# Nanobody design against the tape measure chaperone

A phenylalanine on a helix of the tape measure chaperone marks this site, with side chains from the nanobody's CDR1 and CDR2 gathered around it.

Target sequence: MTREQYLTLCESLGQAPDPALLPAELEDFPEIVRVGITIYNNLLDQYVPGDLPAYIGKDKSSLPVLFEIYAITELVEKEFILNIINIFDTKAVQASKKRIEQLGKKSKTKPTTKPHSRPGGK

Starting nanobody: QVQLVEYGGGSVQAGGYLRLSCVASGSLSSIDLAGWYRQAPGKERELVASITSSRVTLYADSVKGRFTISRDNAKNTVYLQMNSLKPEDTAVYYCAALELGGIISFYWGQGTQVTVSS

Predicted complex (target, then binder):
Amino acid sequence: MTREQYLTLCESLGQAPDPALLPAELEDFPEIVRVGITIYNNLLDQYVPGDLPAYIGKDKSSLPVLFEIYAITELVEKEFILNIINIFDTKAVQASKKRIEQLGKKSKTKPTTKPHSRPGGK
Amino acid sequence: QVQLVEYGGGSVQAGGYLRLSCVASGSLSSIDLAGWYRQAPGKERELVASITSSRVTLYADSVKGRFTISRDNAKNTVYLQMNSLKPEDTAVYYCAALELGGIISFYWGQGTQVTVSS
């Protein structure tokens, strides 16, 4: 059971999480991976505007400052962290595209009355 | 739940070689980030090598030039080729895998013993 699964279970049962029962997490992975995820989460989200905004990934312009703050100085470390960020971005953008596409198909297949229109964006 | 199974551990003489394999099984179809770690008795677990799904790699200084991490994405398998083995490489070697998504899923193998005799 992952930590998120445990926390979700506690929430569904109306119980506070027990710190002694929390599953082991990312702390067991190298610090560079943990820092990479932290940096990713501190980047700003970008969307194409509209009624269903499409996610287009993180704005990466603050990466040089974040690398300095977290003392990421070696080129190989920067490349590794950037690759982690790009994996997250690619997956998040793909998930957004699929969700918007599916919502557009459901909108187009509504049969008898046109509801208040919701364009086929996010 | 995903299980990681290590293969290829054993005993060799100094200067020898071993190849470790880590096969992921279960409901996951891919590994976004994988690595090999090792722990000698009385020491903390340390990173040996790590590889992303785009095959970007990171190595501990102590193994650079001797060890090579690689992956077969179709089989969800990660390899560690260990050449020019030294007694200092003696440890339990653990595979780790991370699936990066809306939920981050983190997995460890049970470990395989590598013993290098002088």
């Amino acid at each position: 059971m992952t930590r998120e699964q445990y926390l979700t279970l506690c929430e569904s049962l109306g119980q506070a999480p027990d710190p002694a029962l929390l599953p082991a997490e990312l702390e067991d992975f190298p610090e560079i991976v943990r820092v990479g995820i932290t940096i990713y989460n501190n980047l700003l989200d970008q969307y194409v505007p509209g009624d269903l905004p499409a996610y287009i990934g993180k704005d990466k312009s603050s990466l040089p400052v974040l690398f300095e703050i977290y003392a990421i100085t070696e080129l190989v470390e920067k490349e590794f962290i950037l690759n982690i960020i790009n994996i997250f971005d690619t997956k998040a953008v793909q998930a957004s595209k699929k969700r918007i596409e599916q919502l557009g198909k459901k909108s187009k297949t509504k049969p008898t009355t046109k509801p208040h229109s919701r364009p086929g964006g996010k | 739940q995903v299980q990681l199974v290590e293969y290829g551990g054993g005993s060799v003489q100094a200067g020898g070689y071993l190849r470790l394999s880590c096969v992921a099984s279960g409901s996951l179809s891919s590994i976004d980030l994988a690595g090999w770690y090792r722990q000698a008795p009385g020491k903390e677990r340390e990173l040996v090598a790590s590889i992303t799904s785009s095959r970007v790699t990171l190595y501990a200084d102590s193994v650079k030039g001797r060890f090579t991490i690689s992956r077969d994405n179709a089989k969800n398998t990660v390899y560690l080729q260990m050449n020019s083995l030294k007694p200092e490489d003696t440890a339990v070697y653990y595979c780790a895998a991370l699936e990066l998504g809306g939920i981050i899923s983190f997995y460890w193998g049970q470990g395989t013993q590598v013993t290098v005799s002088s």

That residue is target F80, initially met by binder L33, S50, T52, V56 and L58. Along the same helix, binder T52 hydrogen-bonds to target N83, and binder D32 forms a salt bridge with target K91. The framework and CDR3 reach a target loop bearing F29 and P30.

Numbering runs sequentially along each chain and follows no antibody scheme. All mutations are in the binder, and each variant is built on and compared with the incumbent, the best design so far. Structures and outcomes alike are computed predictions, untested by experiment.

1. Carrying S to R at position 50 and L to I at position 98, the modelled complex appears far less stable than the starting one. Binder S50 lies against target F80, while binder L98 only grazes target V33. The variant cannot be placed reliably, so its contacts are unknown. A long, charged arginine may suit this nonpolar patch poorly, but neither mutation is tested alone. The starting design remains the incumbent.

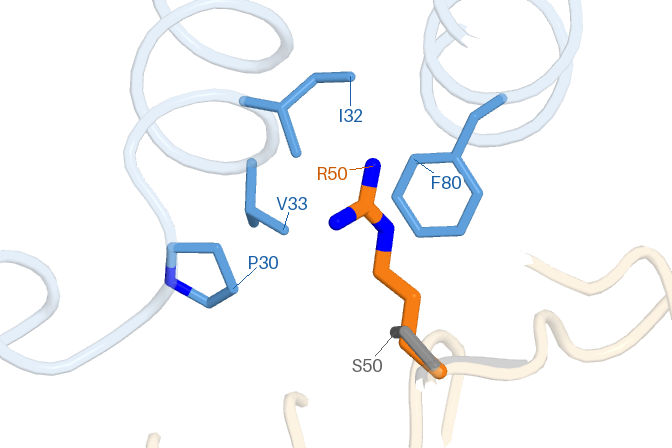
S to R at position 50, overlaid on the earlier pose, with the old side chain gray, the new one orange and target P30, I32, V33 and F80 blue. Throughout, dashed lines are the polar contacts of just the one model drawn; the text counts only contacts that most of the models share.

2. When introduced together, L to I at position 33 and F to Q at position 106 improve predicted binding. Binder residue 33 keeps target F80 and trades V33 for I84, while binder L98 settles against target V33. Binder Q106 meets target F29 as the phenylalanine did. Isoleucine's branching may fit the helix face better, though the credit cannot be divided. Both mutations are carried forward.

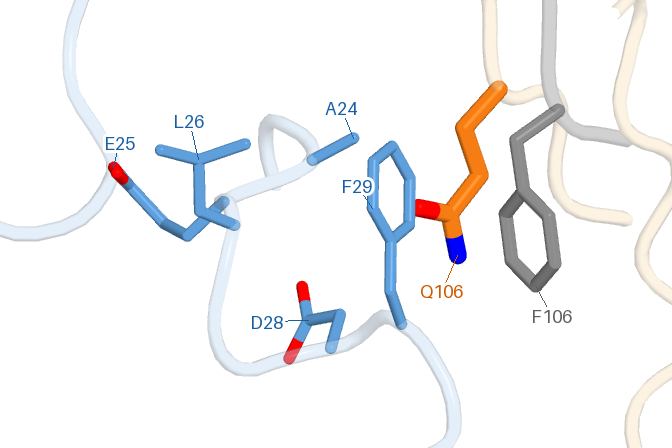
F to Q at position 106, beside target A24, D28 and F29.

3. With L to F at position 58, the predicted affinity falls. The leucine touches target I32, E77 and F80, and the phenylalanine keeps these and adds V76. The contacts alone do not explain the loss, although a rigid ring may fit this space less comfortably than leucine. The incumbent keeps L58.

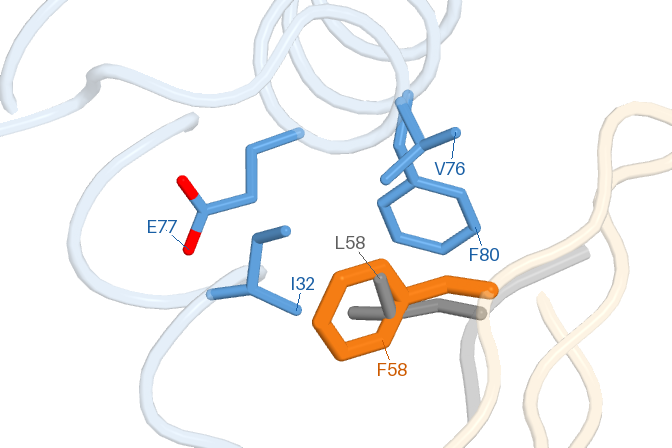
L to F at position 58, among target I32, V76, E77 and F80.

4. The combination of D to V at position 32, S to V at position 53 and L to Y at position 98 is predicted to strongly disfavor complex formation. Both valines rest on target I87, and the tyrosine keeps leucine's contacts with target F29 and V33, but the salt bridge to target K91 is gone. The pose shifts: binder I33 leaves target F80, and binder L100 loses target I87 and its backbone hydrogen bond to K91, now simply lying against that lysine. The lost polar pairings plausibly contribute. The incumbent stands.

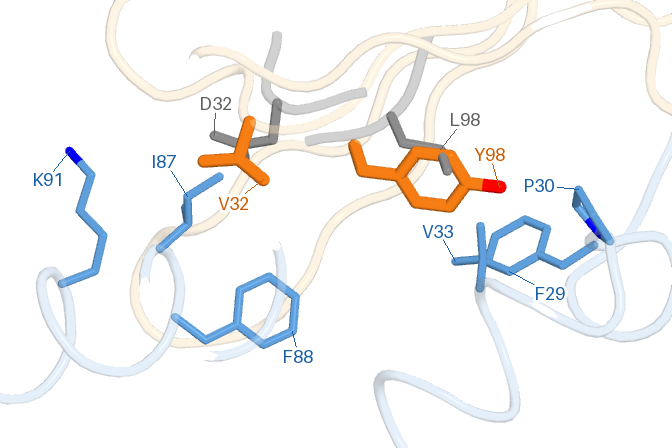
L to Y at position 98 and D to V at position 32, with target F29, V33, I87 and K91.

5. Carrying D to N at position 32, S to D at position 50 and L to S at position 58, the modelled complex appears far less stable than the incumbent. No dependable pose emerges. The mutations remove the charge that pairs with target K91, put a carboxylate where serine meets target F80, and shorten the side chain covering target I32, E77 and F80. Any of these could be costly, and none is kept.

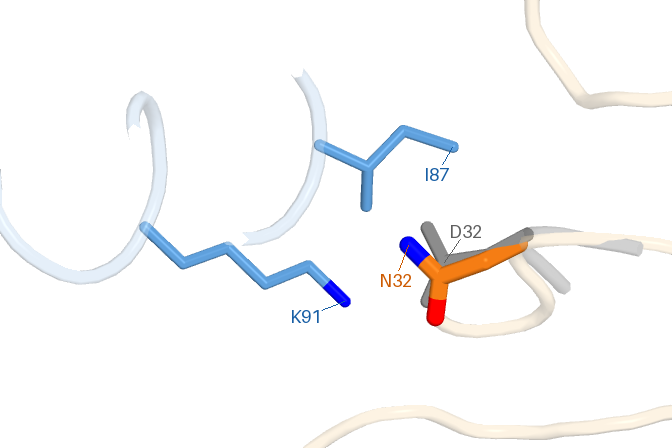
D to N at position 32, overlaid on the earlier pose near target I87 and K91.

6. When introduced alone, S to M at position 50 improves predicted binding. Serine touches only target F80, whereas methionine spans target F80 and P30. A flexible, nonpolar side chain probably fills space between the helix and the loop that serine leaves open. The variant becomes the incumbent.

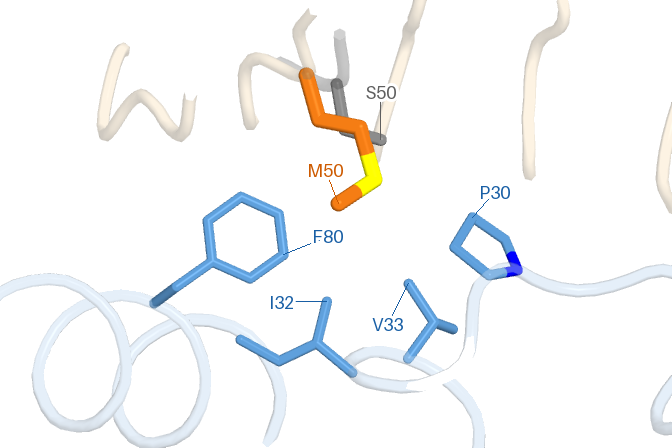
S to M at position 50, facing target P30, I32, V33 and F80.

7. With T to R at position 57 and L to G at position 98, the predicted affinity stays about where it was. Binder T57 only brushes target F80, binder L98 lies on target F29 and V33, and neither replacement holds a lasting contact. Elsewhere, binder L47 gains target P30 and binder L100 gains target F29, while contacts with target I37, I84 and I87 are lost. These changes may offset one another. The incumbent is unchanged.

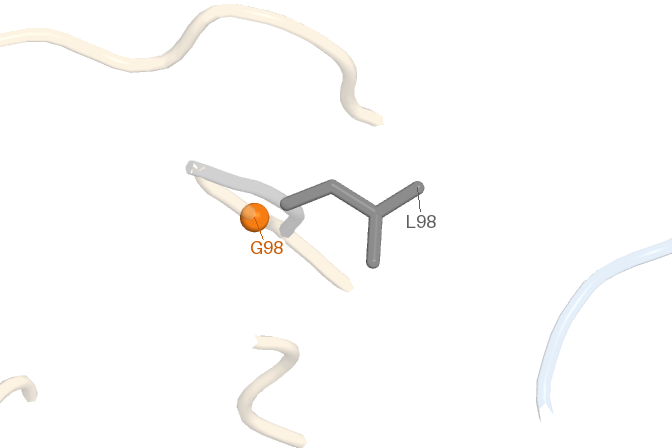
L to G at position 98, with no target residue near enough to be drawn.

8. Combining I to M at position 33, M to W at position 50 and L to W at position 58 is expected to strongly disfavor complex formation. Binder M33 adds target V33 to F80 and I84, and binder W50 retains target P30 and F80. Binder W58 keeps target F80 but loses I32, and binder L98 loses target V33. Two tryptophans may crowd the same target phenylalanine, though their effects are not isolated. The variant is dropped.

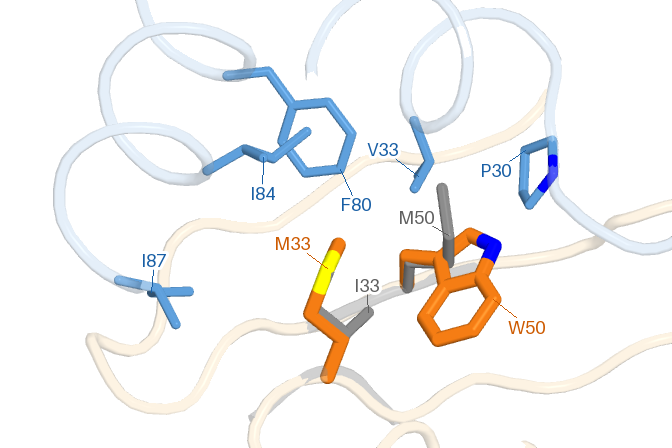
I to M at position 33 and M to W at position 50, with target P30, V33, F80 and I84.

9. Carrying I to V at position 103, I to N at position 104 and S to Y at position 105, the modelled complex appears more stable than the incumbent. Positions 103 and 105 previously had no consistent partner. Now the valine meets target M1 and P23, and the tyrosine lies along target L21, L22 and P23. Binder residue 104 keeps target F29, gives up I37 and F88, and forms a backbone-to-backbone hydrogen bond with target A24. Binder G102 bonds likewise to target M1, while binder L100 loses target I87. Engaging the target's N-terminal region seems to outweigh the lost helix contacts. All three mutations are carried forward.

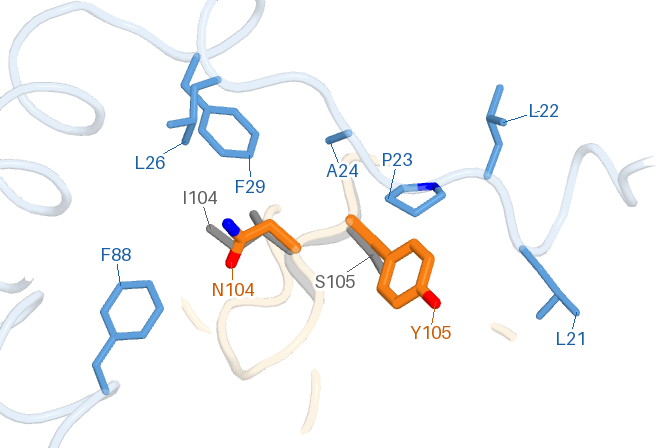
I to N at position 104 and S to Y at position 105, with target L21, L22, P23, A24 and F29.

10. When introduced together, D to N at position 32, T to S at position 52 and Y to W at position 105 severely impair predicted binding. The variant has no trustworthy pose, so only the old contacts offer clues. Asparagine cannot form the salt bridge to target K91, serine lacks threonine's methyl group beside target F80 and N83, and tryptophan adds bulk at target L21 to P23. The cause is unresolved, and the incumbent stays.

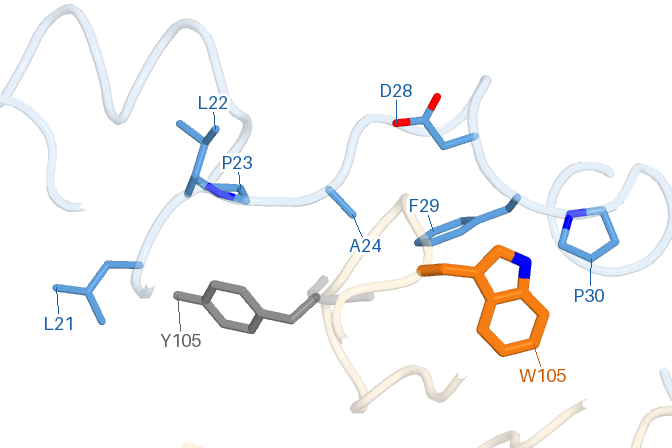
Y to W at position 105, overlaid on the earlier pose beside target L21, L22, P23 and A24.

11. With L to Y at position 100, Y to S at position 105 and Q to F at position 106, the predicted affinity falls. Binder Y100 keeps leucine's partners and adds target I37 and Y40, and binder F106 adds target A24 to F29. However, binder S105 releases target L21 to P23. The pose shifts, parting binder I33 from target F80, binder L98 from target V33 and binder G102 from target M1. The new aromatic contacts apparently do not repay these losses. None of the mutations is kept.

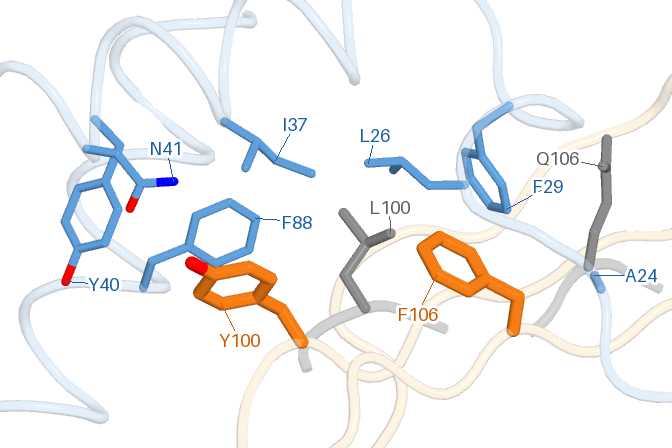
L to Y at position 100 and Q to F at position 106, with target A24, F29, I37, Y40 and F88.

12. Together, T to K at position 52, L to V at position 98 and V to W at position 103 are predicted to strongly disfavor complex formation. No reliable arrangement is found. In the incumbent, binder T52 sits against target F80 and hydrogen-bonds to N83, a role that a long lysine may be unable to fill. The other mutations could disturb packing at target F29 and V33 or at M1 and P23. The incumbent holds.

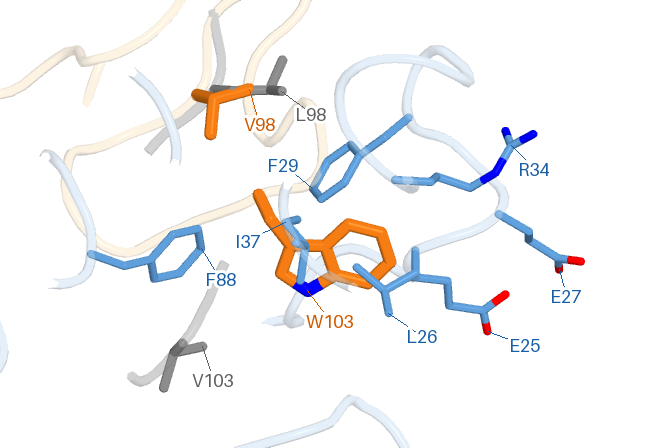
V to W at position 103 and L to V at position 98, overlaid on the earlier pose near target L26, F29, I37 and F88.

13. Carrying N to A at position 104, the modelled complex appears less stable than the incumbent. Alanine keeps both the backbone hydrogen bond with target A24 and the contact with target F29, so the contacts do not explain the drop. Asparagine may help shape the binder's loop, and it is retained.

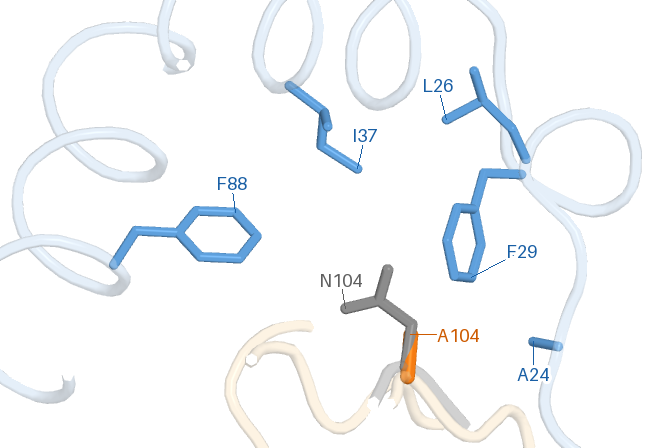
N to A at position 104, near target A24, L26 and F29.

14. When introduced together, A to V at position 34, E to L at position 99 and G to L at position 102 improve predicted binding. Positions 34 and 99 make no sustained target contact before or after. Binder L102 only skims target M1, losing glycine's backbone hydrogen bond. Meanwhile, binder Y107 comes to rest on target A20 and hydrogen-bonds to its backbone. The benefit may be indirect, through the shape of CDR3. All three mutations pass into the new incumbent.

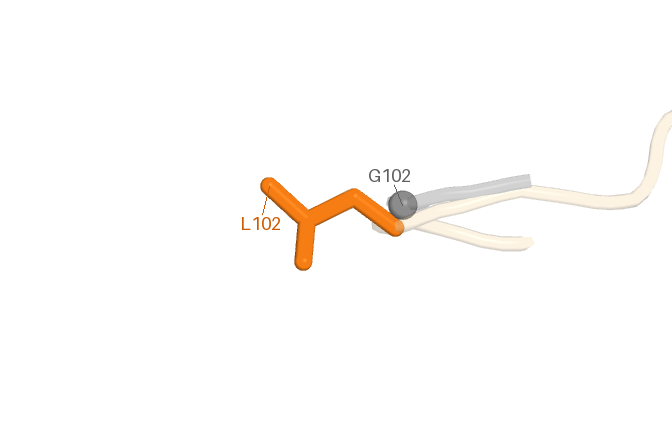
G to L at position 102, with no target residue close enough to appear.

15. With L to S at position 98 and G to S at position 101, the predicted affinity is essentially unchanged. Binder residue 98 loses target V33 and now only brushes F29, while residue 101 grazes target K91 as well as F88. Binder L58 gains target E77, and binder M50 loses target P30. As in variant 7, leucine's packing at position 98 seems dispensable. The incumbent remains.

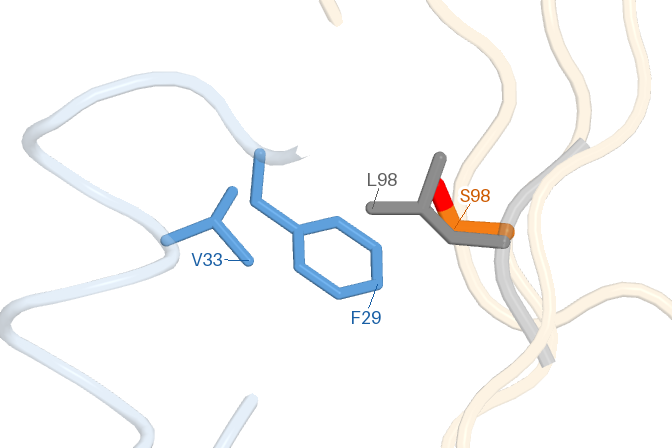
L to S at position 98, beside target F29 and V33.

16. N to D at position 104 is expected to leave complex formation largely unaffected. Aspartate preserves the backbone hydrogen bond with target A24 and the contact with F29, and adds a salt bridge to target K122. That lysine ends the chain, where mobility and solvent exposure may make the pairing worth little. Given the alanine result, the shape that asparagine and aspartate share may matter more than charge. The incumbent keeps N104.

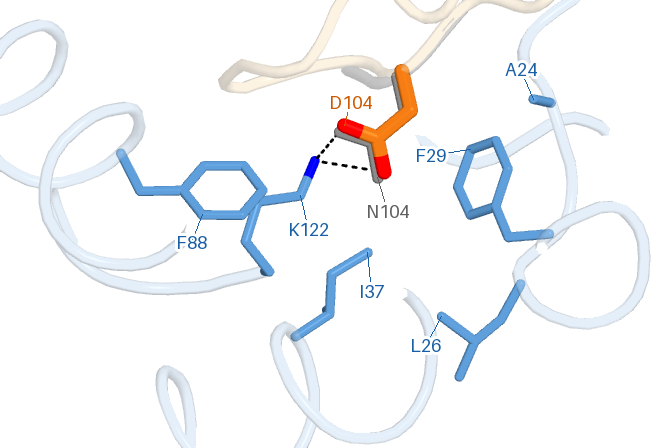
N to D at position 104, with target A24, F29 and K122.

The best design overall is variant 14, which accumulates the mutations of variants 2, 6, 9 and 14. It is predicted to bind far better than the starting nanobody, and its interface is modelled with confidence.

Final sequence: QVQLVEYGGGSVQAGGYLRLSCVASGSLSSIDIVGWYRQAPGKERELVAMITSSRVTLYADSVKGRFTISRDNAKNTVYLQMNSLKPEDTAVYYCAALLLGLVNYQYWGQGTQVTVSS

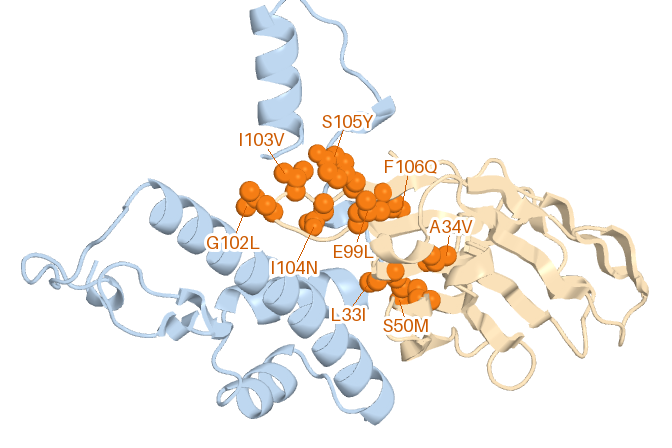
The whole final complex, with the target pale blue, the binder pale orange and side chains that differ from the start as orange spheres.

The predictions favor a binder that surrounds target F80 with medium-sized nonpolar side chains: I33, M50, V56 and L58. The clearest evidence comes from single mutations, with methionine preferred to serine at position 50 and leucine to phenylalanine at 58. The favored designs also keep binder T52 bonded to target N83, and binder D32 and the L100 backbone bond directed at target K91, although these positions are only changed alongside others.

In CDR3, the predictions favor reaching the target loop from A20 to A24, with a small nonpolar V103, asparagine or aspartate at 104, and tyrosines at 105 and 107. Position 98 appears to tolerate small residues. They argue against alanine at 104 and aromatic bulk at 58 and, less certainly because the mutations come in groups, against charge or tryptophan at 50, loss of the acid at 32, and replacement of T52 or Y105. An added contact does not by itself signal better predicted binding.